The target is a bacterial protein containing a polymerase nucleotidyl transferase domain, and the sequence used here may be just one domain of it. The site combines a helical stretch of hydrophobic and charged side chains with a neighboring strand and loops.

The target sequence: MPAINEIMAKRDQILSTAAQYKFFNVRLFGSVLREEEKTESDIDFLVECGEDCSLFDLISLKYDLEEILGRKIDVVTPDSVHWTLKDKILQEARPI

The binder is an antibody Fv with a heavy chain (HC) and a light chain (LC), and it starts as: VH: QVQLQESGPGLVKPSQTLSLTCSFSGFSLIIIGDIIGWIRQPSGKGLEWLAYIDLDDRILYNPSLKSRLTISKDTSKNQVSLKITSVTAADTAVYFCARLDLDGRMYWGQGTLVTVSS VL: DIQMTQSTSSLSASVGDRVTITCRASQRINNLLAWYQQKPGKAVKLLIYYASRLQSGVPSRFSGSGSGTDYTLTISSLQQEDFATYFCQQSDSPQLTFGQGTKLEIK

Predicted structure:
């Protein structure tokens, strides 16, 4: 079963959890979006935050989403992505 | 691997400004989410965080010390600096530079002893 | 601030012993807890992060457990090089706080 189906089944929980840390515009990118994931592939989320988000909030969100989905999660913001990758990720990423 | 090295004056007289520099290598500016900061350990006492800075110049100071602290960075030299004004004997400690990554892991330098004495 | 308490400041043990060190937080910290090893004249070394995840390069005799407010570092078979001070640190809050340390000494 593709991991994207599990993500979408838990969409409301994922969005609610992100909102607790004041993150919005939750998007999916990477191999799970392209349905190219291996069994142990990370799930990649792109999120946006206002002026008051911190590295600590990203760390907390990452681990909370790992508990929800049972898989390794990476969470990044547009400003935390290396500039050589930023355009590709922003073009690829899709709302959940 | 991440390398962090502190440099400092060793001895500072009371009322002067203590200046510390952290030089870092082994990680690139590729991952912007990391923070660099300062922690100190007075002799026989616990560890106390002082200040953090990230690559986007977001800064957090320990509120109890904020009026005396200034943290800054020089990305062209891969350096983060801390200044502590109006030092007293209570500022005698080993000072550590540290990096916190996106997994919540902290990597520490070796520490540099600073003694405040007349 | 979230206070981190290590109730034991000093512990005596022999090579081969199983050792446990406990850390208690003044409030829930959602497993955002790390364990560090400190030796005089050496850099502080990360052992465990997110309460139970072993850092790369750390021997498997080290393990972490716990949740909520109570966390434990375990060394399953103590080695000569393990005599050091061990402390916990929470990162659930930007106001990072540290346990006072537990010095592990040769019996």
């Amino acid at each position: 079963m593709p991991a994207i189906n599990e993500i979408m089944a838990k969409r409301d929980q994922i969005l609610s959890t992100a909102a607790q840390y004041k993150f919005f515009n939750v998007r999916l990118f990477g191999s799970v979006l392209r349905e190219e994931e291996k069994t142990e592939s990370d799930i990649d989320f792109l999120v946006e935050c206002g002026e008051d988000c911190s590295l600590f909030d990203l760390i907390s969100l990452k681990y909370d989403l790992e508990e929800i989905l049972g898989r390794k999660i990476d969470v990044v913001t547009p400003d935390s992505v290396h500039w050589t990758l930023k355009d590709k990720i922003l073009q690829e990423a899709r709302p959940i | 691997q991440v390398q962090l090295q502190e440099s400092g004056p060793g001895l500072v007289k009371p009322s002067q400004t203590l200046s510390l520099t952290c030089s870092f290598s082994g990680f690139s500016l590729i991952i912007i989410g990391d923070i660099i900061g300062w922690i100190r350990q007075p002799s026989g006492k616990g560890l106390e965080w002082l200040a953090y800075i990230d690559l986007d110049d977001r800064i957090l100071y320990n509120p109890s010390l904020k009026s005396r602290l200034t943290i800054s960075k020089d990305t062209s030299k891969n350096q983060v600096s801390l200044k502590i004004t109006s030092v007293t004997a209570a500022d005698t400690a080993v000072y550590f530079c540290a990096r916190l990554d996106l997994d919540g892991r902290m990597y520490w330098g070796q520490g540099t002893l600073v003694t405040v004495s007349s | 601030d979230i206070q981190m308490t290590q109730s034991t400041s000093s512990l005596s043990a022999s090579v081969g012993d199983r050792v446990t060190i406990t850390c208690r937080a003044s409030q829930r910290i959602n497993n955002l807890l790390a364990w560090y090893q400190q030796k005089p004249g050496k850099a502080v070394k990360l052992l465990i992060y997110y309460a139970s995840r072993l850092q790369s390069g750390v021997p498997s005799r080290f393990s972490g457990s716990g949740s909520g407010t109570d966390y434990t570092l375990t060394i399953s078979s103590l080695q000569q090089e393990d005599f050091a001070t061990y402390f916990c640190q929470q990162s659930d809050s930007p106001q990072l706080t540290f346990g006072q340390g537990t010095k592990l000494e040769i019996k």

Residues are numbered sequentially along each chain, without an antibody numbering scheme. Every structure here is a model, and every verdict on binding is a prediction drawn from a modeled interface, with nothing measured. Each mutant is built on the best design so far, called the parent, and compared with it.

## HC 30, HC 103 and LC 49

What happens when HC I30->Y in CDR-H1, HC D103->V in CDR-H3 and LC Y49->W in the framework are combined? The starting design cannot be placed reliably on the target, so the old residues have no contacts to read.

The trio is predicted to impair binding. The mutant's placement is also uncertain, leaving no structural explanation.

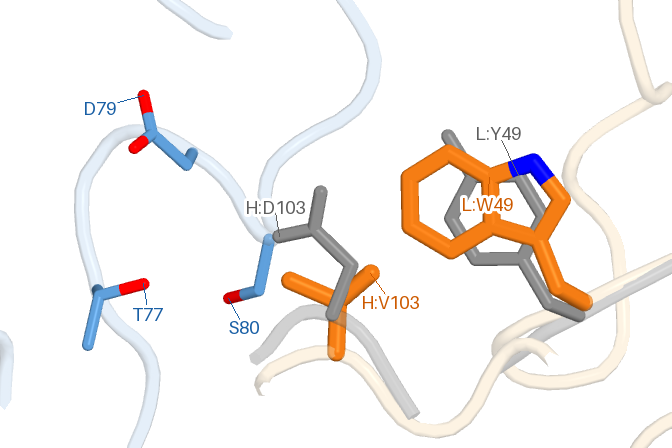
HC D103->V and LC Y49->W near target T77, D79 and S80, with the parent overlaid on the mutant's pose, old side chains in gray, new ones in orange and target residues in blue. The close-ups each come from a single predicted structure, whose polar contacts are dashed; the text counts only contacts that most of the models share.

## HC 101 and LC 53

How does the binder fare with two charges removed, through HC D101->Y in CDR-H3 and LC R53->I in CDR-L2? Neither old residue has known partners in this parent.

This pair is predicted to impair binding, and no dependable complex emerges to show why.

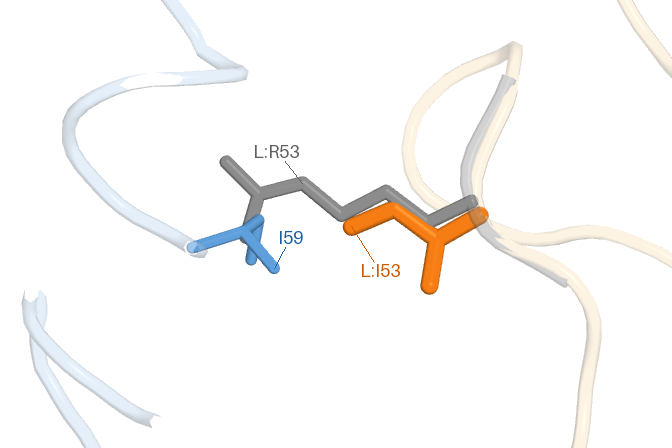
LC R53->I near target I59, with the parent overlaid on the mutant's pose.

## HC 104

What does HC G104->F do? It puts an aromatic ring on a flexible CDR-H3 glycine whose contacts are undefined.

The mutation is predicted to impair binding. The loop may need glycine's small size or backbone freedom, though the docking is too uncertain to tell. The starting design remains the parent.

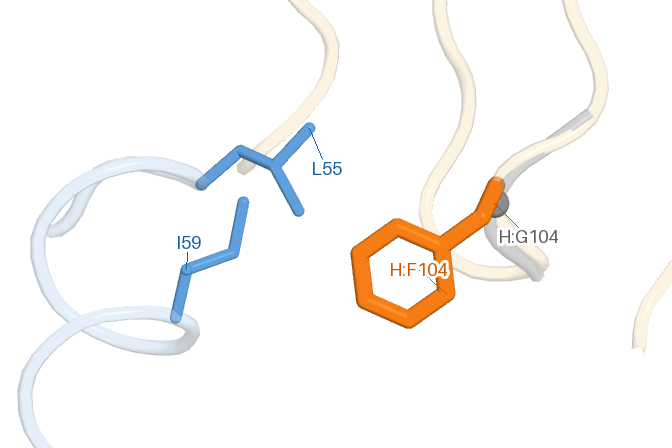
HC G104->F near target L55 and I59, with the parent overlaid on the mutant's pose.

## HC 102

What comes of swapping one isomer for another with HC L102->I? This CDR-H3 leucine has no contacts that can be assigned.

The swap is predicted to improve binding greatly, and the mutant becomes the parent. The binder now takes a well-defined position, with HC I102 against L58 on the target's helix. The two side chains share their size and hydrophobic character, so shape is the likely cause: isoleucine branches closer to the backbone, which may steady the loop or fit the helix more closely.

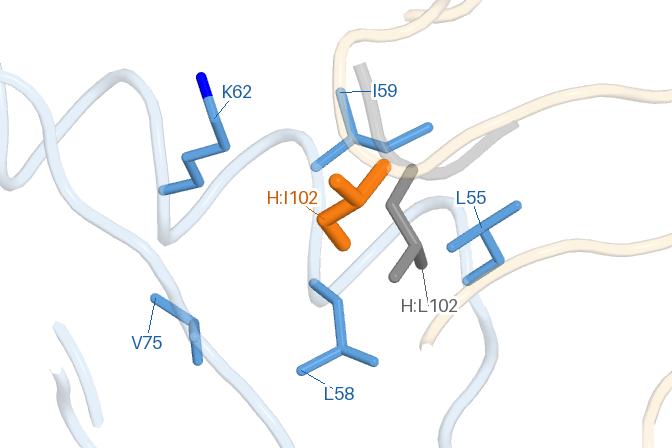
HC L102->I among target L55, L58, I59, K62 and V75.

## HC 100

How does CDR-H3 respond to HC L100->W? In the parent, this leucine rests on a hydrophobic patch made of target L55, F56 and I59.

Tryptophan is predicted to impair binding severely, and the binder loses its defined position. The leucine probably fills the available space already, leaving no room for a rigid double ring.

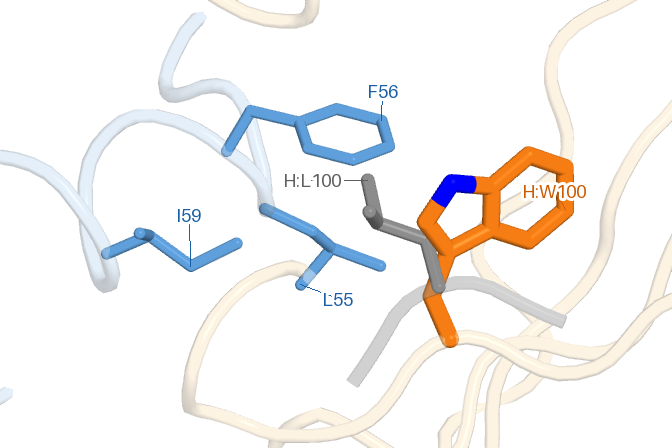
HC L100->W beside target L55, F56 and I59.

## HC 103 and HC 104

What about changing two neighbors, with HC D103->L and HC G104->A? The aspartate forms a salt bridge with target K62, and its backbone hydrogen-bonds to target Y63. The glycine just grazes target I59.

Together they are predicted to impair binding sharply, with no reliable complex left. Leucine cannot keep the salt bridge, and even a methyl group at HC 104 could crowd the helix, but the two effects cannot be separated.

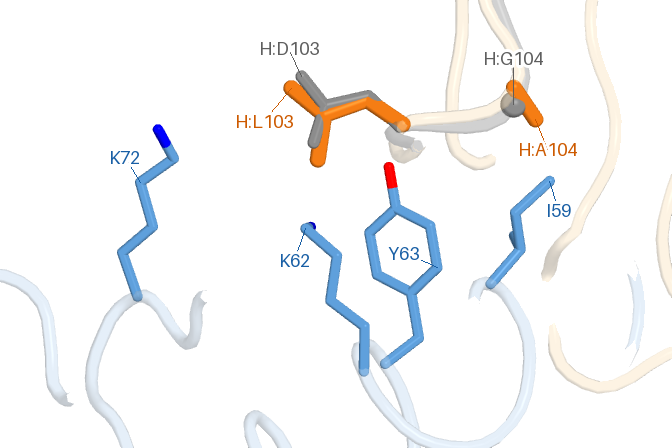
HC D103->L and HC G104->A overlaid on the parent's pose, near target I59, K62, Y63 and K72.

## HC 56 and HC 104

What follows from pairing HC D56->G with HC G104->Y? HC D56, in CDR-H2, lies against target D79, putting two negative charges close together, while HC G104 skims target I59.

The combination is predicted to impair binding heavily, and the docking becomes uncertain. Any relief from charge repulsion seems to be outweighed, perhaps by tyrosine's bulk beside the helix or by a floppier CDR-H2.

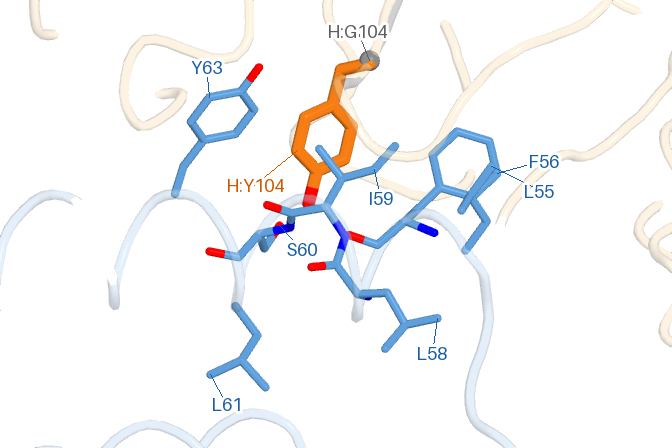
HC G104->Y overlaid on the parent's pose, near target residues including F56, I59, S60 and Y63.

## HC 32, HC 102 and LC 53

How do HC I32->Y, HC I102->D and LC R53->S play out? HC I32, in CDR-H1, sits on target S80 and V81, and HC I102 on target L58. LC R53 lies along target Y63 and forms a salt bridge with target E66, though it is also near the positive target K62.

This set is predicted to impair binding severely, leaving no trustworthy placement. A charge facing a leucine, a lost salt bridge and a crowded loop are all plausible contributors.

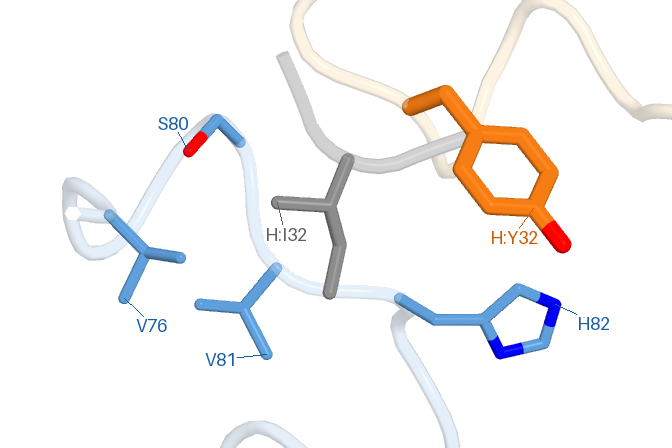
HC I32->Y overlaid on the parent's pose, near target V76, S80, V81 and H82.

## HC 35, HC 104 and LC 32

What if nonpolar bulk is redistributed through HC I35->V, HC G104->I and LC L32->F? HC I35 meets target L55 and F56, HC G104 brushes target I59, and LC L32, in CDR-L1, contacts target S60 and Y63.

The reshuffle is predicted to impair binding greatly, and the new contacts cannot be read. Every replacement of HC G104 so far appears in a losing mutant, which suggests a tight spot, although only phenylalanine is tested alone.

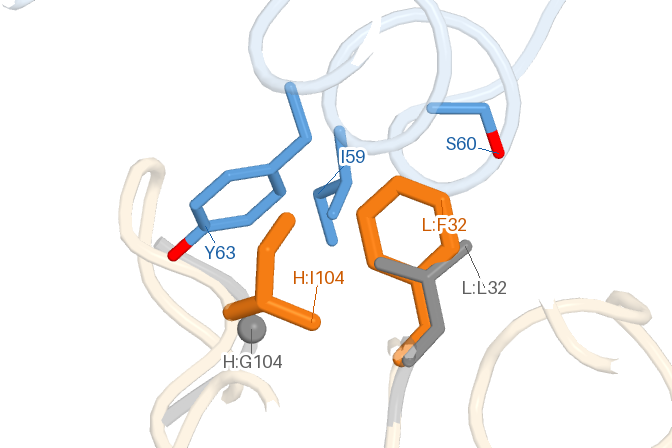
LC L32->F and HC G104->I overlaid on the parent's pose, near target I59, S60 and Y63.

## An aromatic at HC 102

How does HC I102->W compare with the parent, whose isoleucine leans on target L58?

It is predicted to impair binding sharply, and the complex is no longer well defined. With both leucine and tryptophan far behind isoleucine, this position appears to need a particular shape as well as a hydrophobic surface.

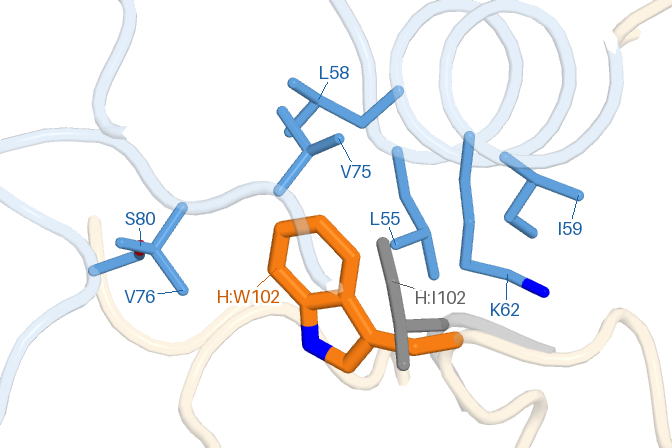
HC I102->W among target residues including L55, L58, I59, K62 and V76.

## HC 33 and HC 55

What do two larger side chains, HC G33->A and HC L55->W, bring? The CDR-H1 glycine lightly touches target L55 and S80, and the CDR-H2 leucine has no consistent partner.

The pair is predicted to improve binding greatly, and both mutations are carried forward. HC W55 spreads over target S54, L55, L58 and S80 and hydrogen-bonds to the backbone of target D79. HC A33 adds a faint touch on target L58, and HC R58 now reaches target C53. Tryptophan's broad ring and NH donor plausibly suit this mix of leucines and exposed backbone, but neither mutation is tested alone.

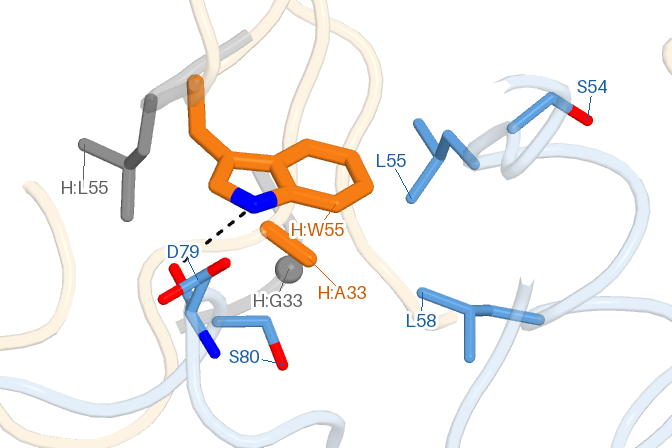
HC L55->W and HC G33->A beside target S54, L55, L58, D79 and S80.

## HC 33

What happens on lengthening a side chain with HC A33->M? The alanine makes only glancing contact with target L55, L58 and S80.

Methionine is predicted to impair binding. Yet it presses against target L58, V76 and S80, and HC I102 picks up target L55 and I59, so the contacts do not explain the result. Confining a long, flexible side chain may cost more than it returns.

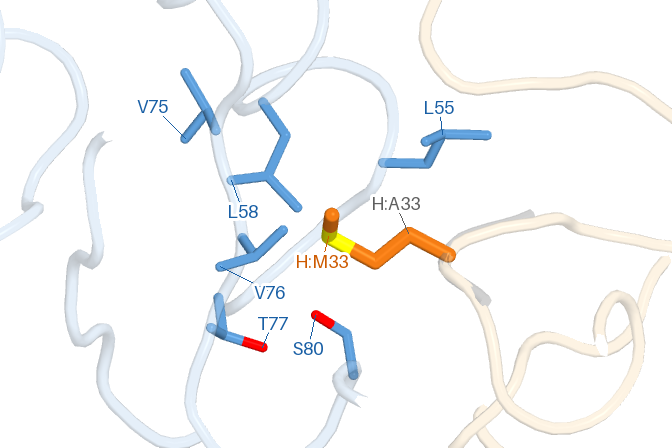
HC A33->M among target L55, L58, V75, V76, T77 and S80.

## HC 30, HC 103 and LC 53

Where do HC I30->T, HC D103->V and LC R53->I lead? HC I30 rests on target L85 and shares a backbone hydrogen bond with target H82. HC D103 and LC R53 form salt bridges with target K62 and E66, respectively, and both contact target Y63.

These mutations are predicted to impair binding heavily, and the binder has no dependable placement. Losing both salt bridges is a likely factor, and threonine also offers target L85 less hydrophobic surface.

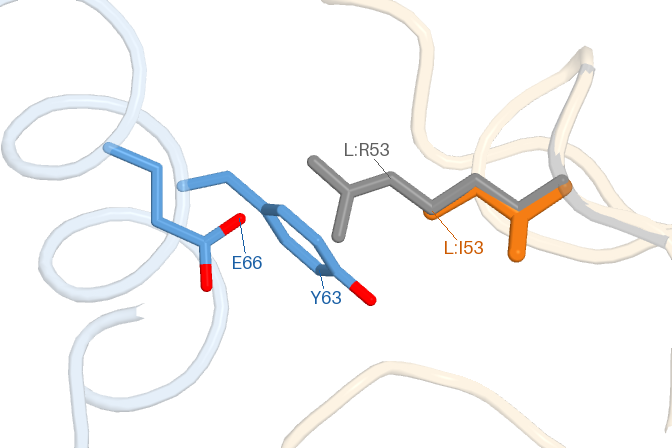
LC R53->I overlaid on the parent's pose, near target Y63 and E66.

## LC 49 and LC 53

How does the light chain take LC Y49->T with LC R53->K? The tyrosine only brushes target Y63. The arginine lies against that ring, pairs with target E66 and sits near target K62.

The change is predicted to impair binding severely. Even so, LC T49 still brushes target Y63, and LC K53 keeps both the ring contact and the salt bridge. The cause may lie elsewhere: LC L32 leaves target Y63, HC R58 loses its packing against target C53, and HC D103 approaches the like-charged target D74. New contacts from HC I32 to target H82 and from HC I102 to target L55 apparently do not compensate.

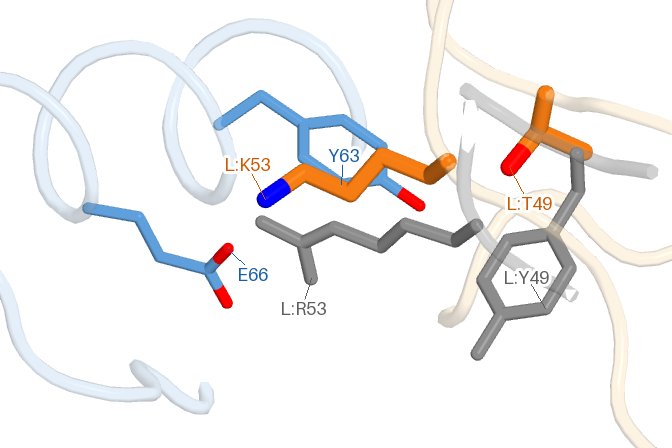
LC R53->K and LC Y49->T beside target Y63 and E66.

## HC 29, HC 56 and LC 92

What is the effect of HC L29->E, HC D56->L and LC D92->L? HC L29 grazes target H82, and in this parent neither HC D56 nor LC D92, in CDR-L3, holds a steady contact.

The three are predicted to improve binding, and all pass into the parent. The new contacts are light: HC E29 with target H82, HC L56 with target D79, and LC L92 with target F56 and S60. HC R58 gives up its packing against target C53, though it hydrogen-bonds to that residue's backbone. Less negative charge near target D79 and more hydrophobic surface near target F56 may both help, but the credit belongs to the set.

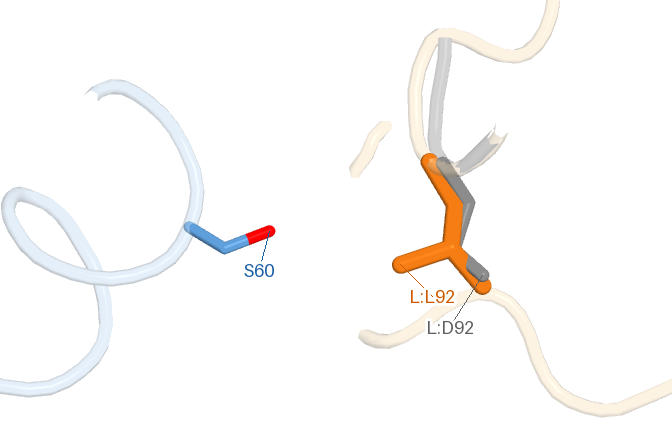
LC D92->L beside target S60.

## HC 32, HC 35 and HC 102

What results from replacing three isoleucines with HC I32->Y, HC I35->W and HC I102->E? HC I32 covers target S80 and V81 and has a backbone hydrogen bond to the serine. HC I35 meets target L55 and F56, and HC I102 meets target L58.

The replacements are predicted to impair binding greatly. HC Y32 keeps the hydrogen bond but shifts onto target H82, HC W35 keeps its partners, and HC E102 only skims target L55, I59 and K62. HC L56 settles against target D79 and LC S91 against target F56, but HC I31 leaves target D74. The hydrogen bonds from HC W55 to target D79 and from LC Y50 to target E67 also disappear. Extra bulk and a charge beside the hydrophobic patch probably disturb the wider fit.

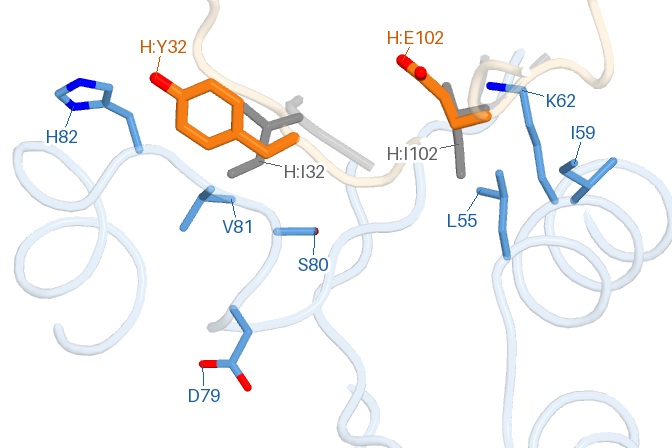
HC I32->Y and HC I102->E near target residues including L55, I59, K62, S80 and H82.

## What the target wants

The best design carries HC L29->E, G33->A, L55->W, D56->L and L102->I, plus LC D92->L. Together these are predicted to improve binding greatly over the start, with a confidently modeled interface.

Its sequence: VH: QVQLQESGPGLVKPSQTLSLTCSFSGFSEIIIADIIGWIRQPSGKGLEWLAYIDWLDRILYNPSLKSRLTISKDTSKNQVSLKITSVTAADTAVYFCARLDIDGRMYWGQGTLVTVSS VL: DIQMTQSTSSLSASVGDRVTITCRASQRINNLLAWYQQKPGKAVKLLIYYASRLQSGVPSRFSGSGSGTDYTLTISSLQQEDFATYFCQQSLSPQLTFGQGTKLEIK

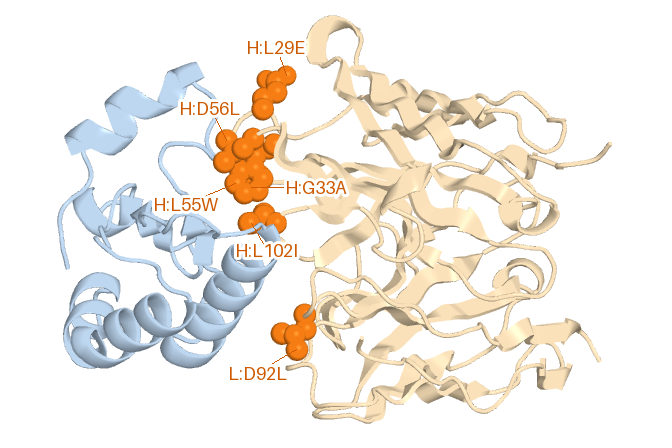
The whole final complex, with the target in pale blue, the binder in pale orange and side chains that differ from the start as orange spheres.

The predictions favor a closely fitted hydrophobic center over target L55, F56 and L58. That means isoleucine at HC 102 and leucine at HC 100, supported by HC I35, with HC Y52, LC P94 and LC L96 gathered around target F56. Tryptophan at HC 55, paired with a small alanine at HC 33, extends the contact to target D79 and S80.

Around this center, the favored design lays HC I30, I31 and I32 across target D74, V76, S80, V81 and L85, with backbone hydrogen bonds to target S80 and H82. It matches the helix's charges, with HC D103 facing target K62 and LC R53 facing target E66. LC L32, Y50 and R53 surround target Y63, and LC Y50 hydrogen-bonds to target E67. At the rim, leucines at HC 56 and LC 92 are favored as a group with HC E29.

The predictions argue against tryptophan at HC 100 or 102, methionine at HC 33 and bulk in place of HC G104. On the weaker evidence of combined mutations, they also disfavor an acidic residue at HC 102, the loss of either salt bridge, and changing LC Y49 and R53 together.